Student: The target is an archaeal HTH arsR-type domain-containing protein: MNGQVEDVNTKRAYMYDVEAVKVFSLMYNLFGPSIEMKVIRALCVKGSCSLRGLAKSVDIHHTNLAKYIARMSELGIIEWEQVGRTKVIRISSEYAFLKRLFTR

The starting design is a nanobody, numbered sequentially along its chain: QVQLVESGGGLVQAGGSLRLSCAASRRTSGINAMAWFRQAPGKEREFVAKILLRVGYATYGDSVKGRFTISRDNAEYLVYLQMDSLKPEDTAVYYCAAYLGGRRTRSAGNVLYWGQGTQVTVSS

How does it sit?

Tutor: Its CDR2 lays Leu52, Val55 and Tyr57 on a largely hydrophobic helical face, including target Val23, Leu26, Met27, Tyr95 and Phe97. In CDR3, Gly102 and Arg104 pair backbones with the target strand at Ile78 and Trp80. CDR1 lies near target Glu74 and Gly76, and binder Lys50 forms a salt bridge with target Glu94. All structures and binding effects here are computed estimates, untested by experiment.

Student: Would R106A with N110K, both in CDR3, be considered affinity-maturing?

Tutor: Yes, predicted affinity improves. Binder Arg106 only grazes target Glu81, while Asn110 hydrogen-bonds to target Glu94. Neither replacement makes a steady contact, so the contacts leave the gain unexplained. This design becomes the parent sequence.

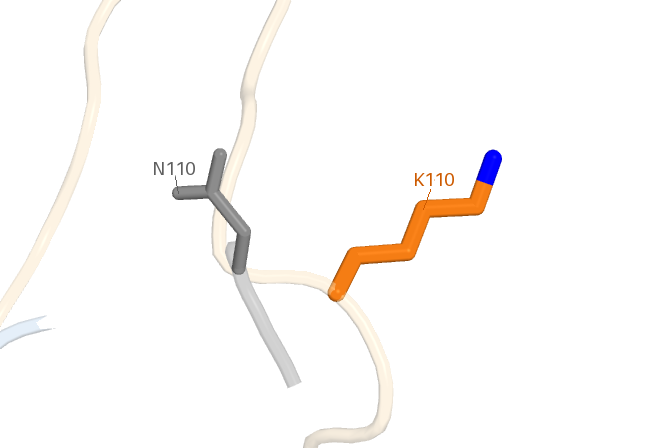
N110K, with the old binder overlaid on the new pose and no target residue near enough to draw; close-ups show old side chains gray, new ones orange and target residues blue. The close-ups each come from a single predicted structure, whose polar contacts are dashed; a bond that most other predictions lack is treated as absent in the text.

Student: What is your verdict on N32D in CDR1 with R54I in CDR2: help, hindrance or neither?

Tutor: A predicted hindrance, so the parent stays. Asp32 lacks asparagine's hydrogen bond to the target's Gly76 backbone and brings negative charge near target Glu94, which may repel it. Ile54 keeps arginine's packing on target Leu75, but loses its backbone bond there and the contact with Ile77. Binder Arg104 also lets go of the target strand.

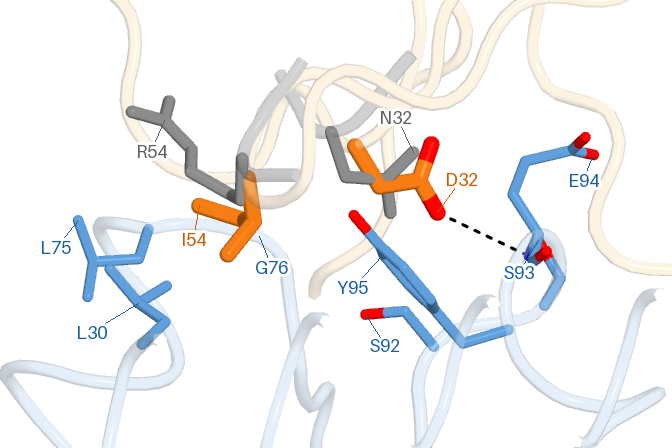
N32D and R54I near target Leu75, Gly76 and Glu94.

Student: Would R54L with A106K likely compromise the binder's hold?

Tutor: Unlikely; the modelled hold tightens. Leu54 gives up arginine's hydrogen bond but packs on target Leu30 and Phe31 as well as Leu75 and Ile77. Binder position 106 has no steady contact either way. Leucine's fit in this hydrophobic patch is the likely reason, though it isn't tested alone. Both substitutions enter the parent sequence.

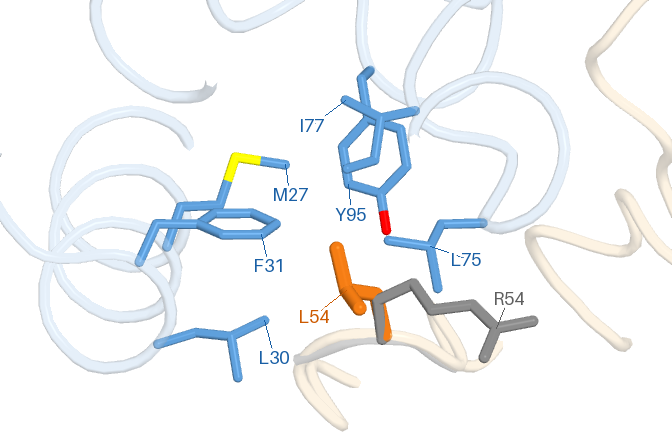
R54L among target Leu30, Phe31, Leu75 and Ile77.

Student: Do G101P and L112A in CDR3 make the binder stick better?

Tutor: No, predicted binding is worse, and both are dropped. Pro101 packs on target Glu79 and Ser92, which glycine only brushes, but neighboring Gly102 trades its backbone pairing with target Ile78 and Trp80 for a bond to Glu79. Proline's rigid ring may distort the loop. Binder position 112 stays out of steady contact.

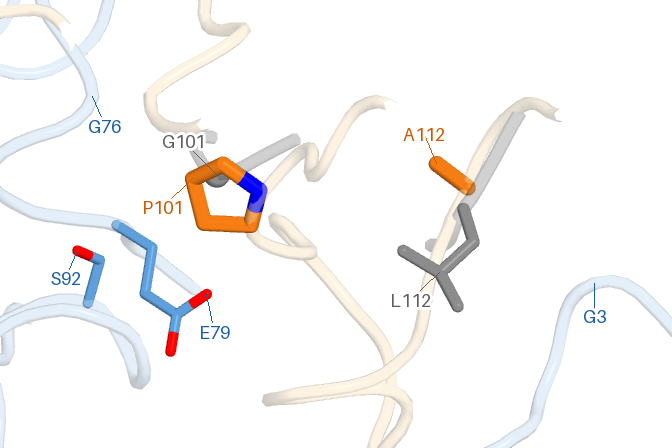
G101P and L112A, with the old binder overlaid, and target Gly76, Glu79 and Ser92.

Student: Rate Y57N with R104T as positive, negative or null for affinity.

Tutor: Negative, by prediction, so the parent stands. The binder's Tyr57 ring covers target Glu19, Lys22, Val23 and Leu26; the smaller asparagine just bonds to Glu19 and touches Val23. Thr104 loses arginine's salt bridge to target Glu79 and backbone bond to Trp80. Either loss could matter.

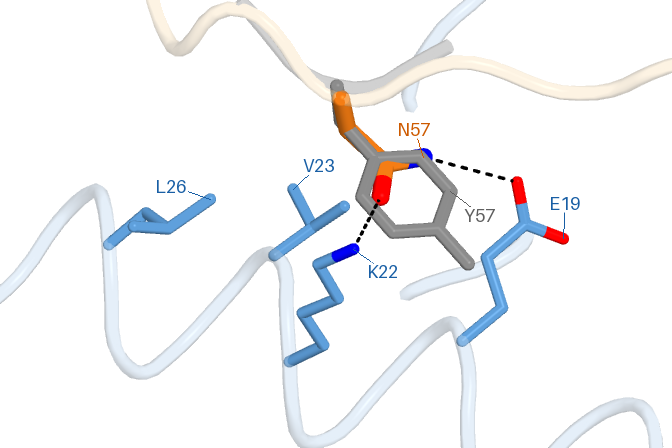
Y57N beside target Glu19, Lys22, Val23 and Leu26.

Student: Is the V55A, G102N design going to bind worse?

Tutor: Yes, far worse in the prediction, and it is set aside. The pose shifts, with Ala55 on target Val23 and Tyr95 instead of valine's partners, Leu26 and Met27. Asn102 makes a backbone bond to target Ser73 in place of the strand pairing. CDR1 loses its bonds to target Glu74 and Gly76 too.

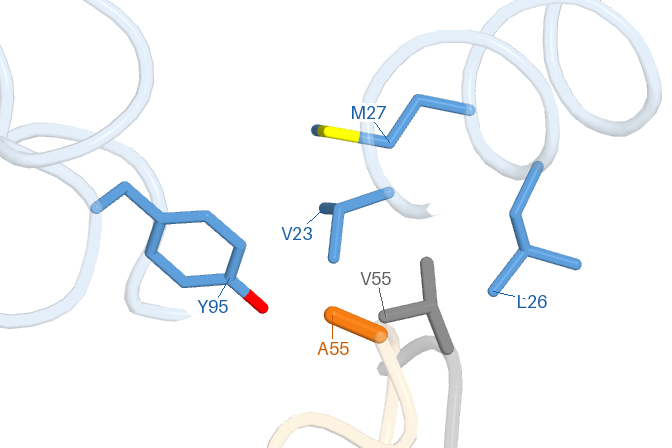
V55A with target Val23, Leu26, Met27 and Tyr95.

Student: Would G30L with N32R in CDR1 mature affinity?

Tutor: No, predicted affinity erodes sharply, so neither is kept. Leu30 loses glycine's backbone bond to target Glu74, and Arg32 bonds to the target backbone at Ser73 instead of Gly76. The binder shifts and its Lys50 salt bridge breaks. Perhaps this loop lies too close to the target for larger residues.

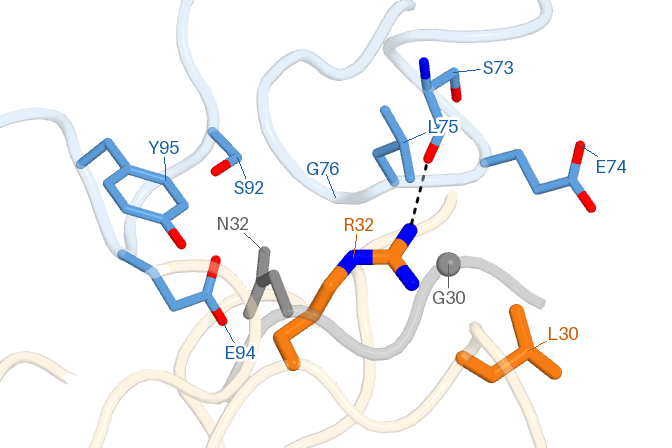
G30L and N32R near target Ser73, Glu74 and Gly76.

Student: Are Y99S and T105S in CDR3 a help, a hindrance or neither?

Tutor: A help, the predictions say. Tyr99 only packs on target Glu94, whereas Ser99 also hydrogen-bonds to it. Binder Ala33 now touches Glu94, and Asn32 gains a bond to target Ser92. A small hydroxyl side chain may let the loops settle closer, although Ser105, like threonine without steady contact, could contribute. Both join the parent sequence.

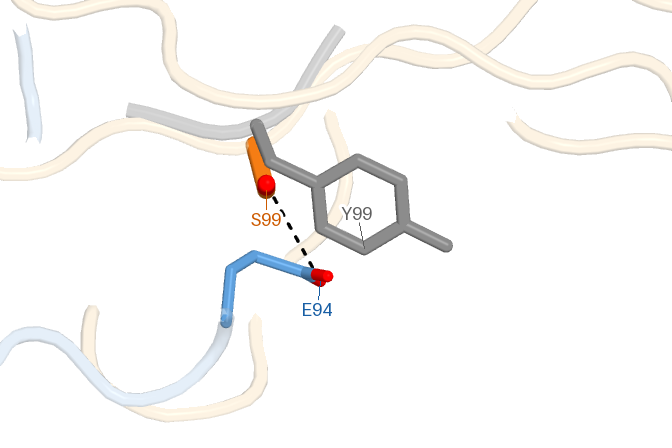
Y99S beside target Glu94.

Student: Would G102L with G109S loosen the hold?

Tutor: Yes, the modelled hold weakens, and the parent stays. Leu102 packs on target Ser73 instead of pairing with Ile78 and Trp80, and binder Arg104 loses its strand contacts. Binder position 109 makes no steady contact before or after. Glycine at 102 may allow a backbone shape that larger residues resist.

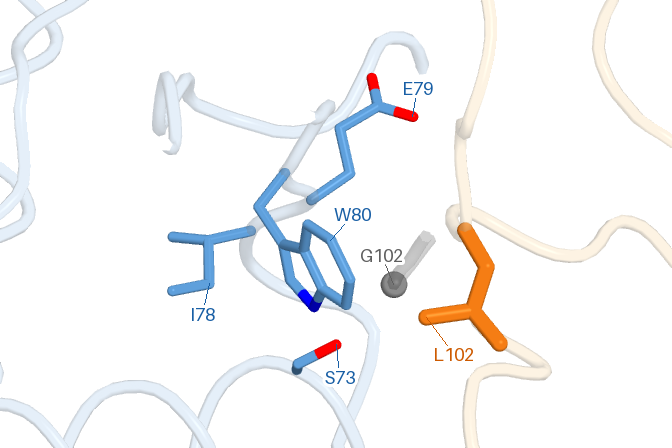
G102L with target Ser73, Ile78, Glu79 and Trp80.

Student: Does G102L with R103W improve binding?

Tutor: No, computed binding is much worse, so it is not adopted. Neither new residue finds a steady partner. The binder loses Gly102's pairing, Arg103's packing on target Trp80, and Arg104's strand contacts. The added bulk seems to pull CDR3 off the strand.

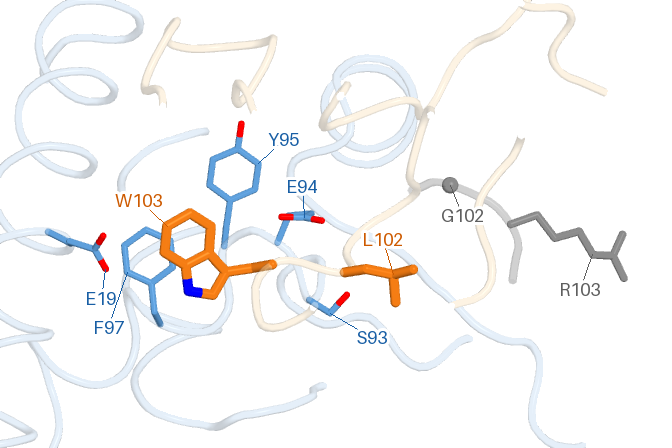
G102L and R103W, with the old binder overlaid, and target Glu94, Tyr95 and Phe97.

Student: How would you rate L52K with T59N in CDR2?

Tutor: Strongly negative for predicted affinity; the parent stands. Lys52 gains a salt bridge to target Glu94 but abandons leucine's packing on Val23, Tyr95 and Phe97, and binder Ser99 loses its Glu94 bond. Asn59 gives up only a glancing touch on target Glu19. The charge pair apparently cannot replace hydrophobic burial.

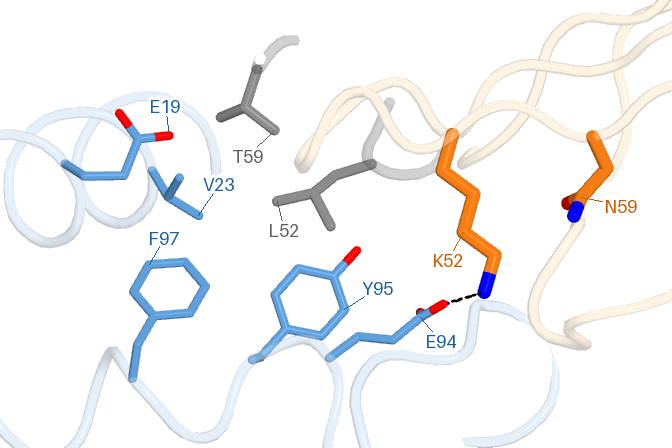
L52K and T59N with target Glu19, Val23, Glu94, Tyr95 and Phe97.

Student: Will R103Q with G109S bind worse?

Tutor: No, about equally by prediction, and the parent is retained. Gln103 packs on target Trp80 as arginine does, so charge seems dispensable there. Binder Ser109 again makes no steady contact. Its tolerance here points to G102L as the problem in their earlier pairing.

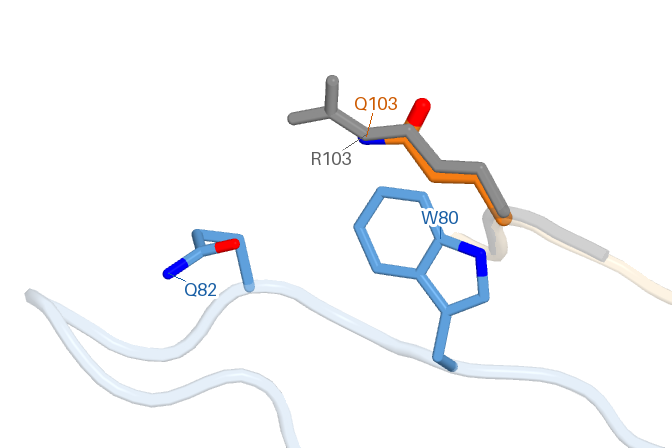
R103Q beside target Trp80 and Gln82.

Student: Would L52R with Y57G count as affinity-maturing?

Tutor: No, predicted affinity falls steeply, and both are discarded. No reliable pose emerges, so the new contacts are unknown. Binder Leu52 and Tyr57 both pack around target Val23 in the parent; charging one and removing the other's ring plausibly undoes that core.

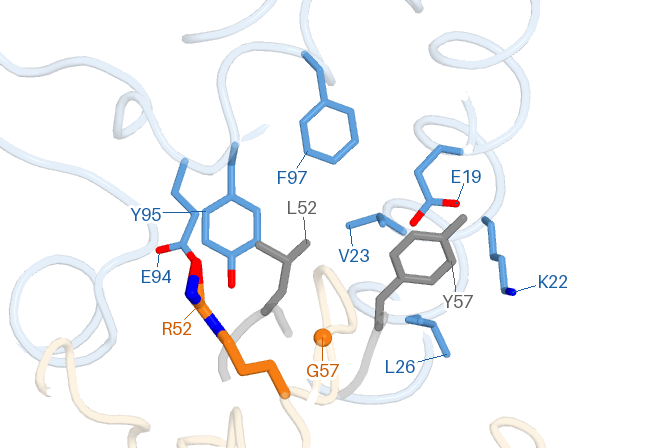
L52R and Y57G with target Val23, Leu26, Tyr95 and Phe97.

Student: What is your verdict on G30A with N32Y?

Tutor: A hindrance in the model, so the parent stays. Ala30 touches target Glu74 without glycine's backbone bond. Tyr32 packs on target Leu75, Gly76 and Glu94 but lacks asparagine's bonds to Gly76 and Ser92. The pose shifts, and although binder Lys106 gains a salt bridge to target Glu81, CDR2 loses some packing.

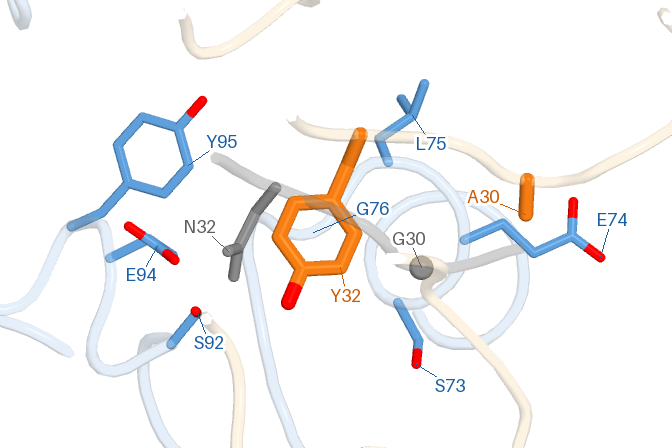
G30A and N32Y near target Glu74, Leu75, Gly76 and Ser92.

Student: Would L54K with Y57R compromise the hold?

Tutor: Yes, severely, as modelled, and neither is kept. The pose is too uncertain to read. Binder Leu54 loses its hydrophobic side chain opposite target Leu30 and Phe31, and Tyr57 its ring opposite Val23 and Leu26. The starting design accommodates arginine at 54, so positive charge there is probably not the whole explanation.

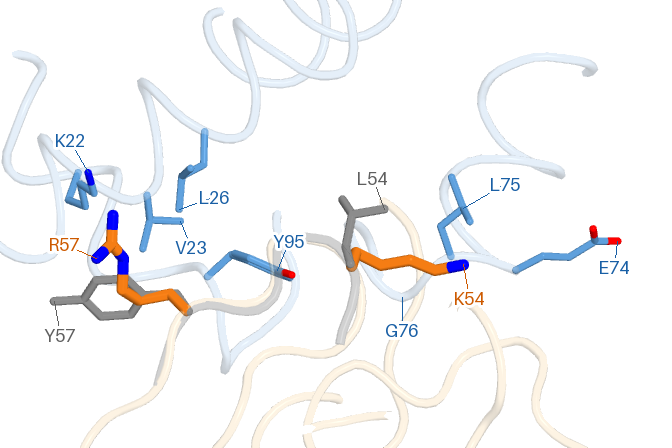
L54K and Y57R laid onto the parent's pose, with target Lys22, Val23, Leu26 and Leu75.

Student: Do G101T and G109Y make it stick better?

Tutor: No, expected binding is worse, leaving the parent unchanged. Thr101, like glycine, only skims the target, and Tyr109 finds no steady partner. Binder Ala108 now pairs with target Trp80 while Gly102 loses its pairing, suggesting a less favorable arrangement of CDR3.

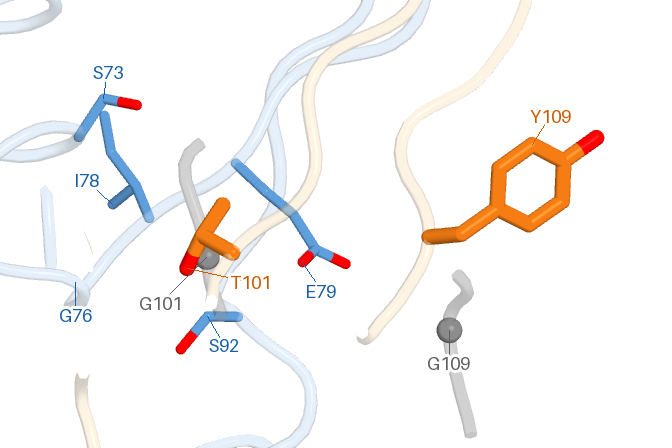
G101T and G109Y with target Ser73, Gly76 and Ile78.

Student: Is L100N with G101W positive, negative or null?

Tutor: Very negative, by prediction, and not carried forward. Both positions go from little or no contact to backbone bonds, Asn100 with target Ser93 and Trp101 with Glu94. But the pose shifts, and binder Gly30 and Gly102 lose their backbone bonds. Each design replacing Gly101 disrupts Gly102's pairing, suggesting the loop needs glycine at both.

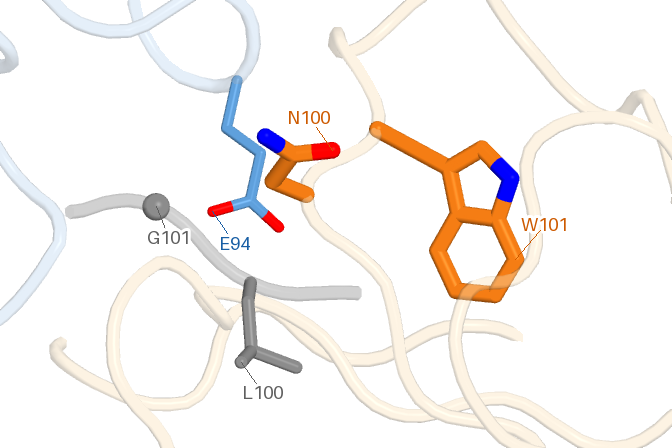
L100N and G101W, with the old binder overlaid, and target Glu94.

Student: Which design is best overall?

Tutor: The one carrying R54L, Y99S, T105S, R106K and N110K. It is predicted to bind far better than the start, with a confidently modelled interface: QVQLVESGGGLVQAGGSLRLSCAASRRTSGINAMAWFRQAPGKEREFVAKILLLVGYATYGDSVKGRFTISRDNAEYLVYLQMDSLKPEDTAVYYCAASLGGRRSKSAGKVLYWGQGTQVTVSS

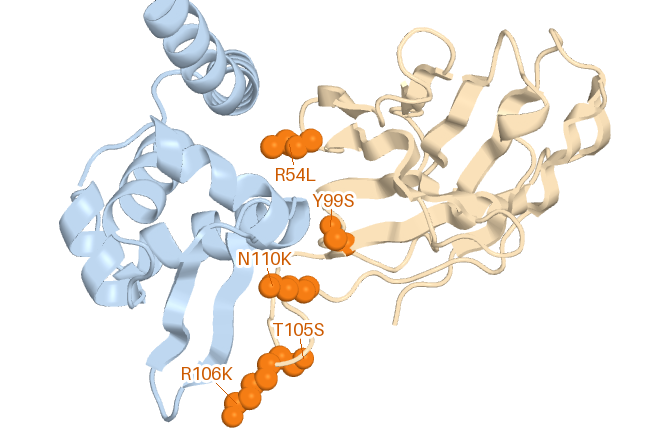
The final complex, target pale blue and binder pale orange, with side chains that differ from the start as orange spheres.

Student: So what does this target want from a binder?

Tutor: Most substitutions come in pairs, so single positions are judged by inference. The predictions favor a hydrophobic CDR2 on the target's helices: Leu52 against Val23, Tyr95 and Phe97; Leu54 against Leu30, Phe31, Leu75 and Ile77; Val55 against Leu26 and Met27; and a Tyr57 ring from Glu19 to Leu26.

They also favor backbone pairing with the target strand, supported by binder Gly101 and Gly102, with Arg104 meeting target Glu79. Binder position 103 accepts arginine or glutamine against target Trp80. Around target Glu94, they prefer the binder's positive Lys50 and small, polar Ser99, while Gly30 and Asn32 hydrogen-bond to the nearby target backbone.

They disfavor shrinking or charging the CDR2 packing residues, replacing Asn32 with an acidic or bulky residue, and adding side chains at binder positions 30, 101 or 102. New contacts are not expected to pay if they cost the hydrophobic core or the strand pairing.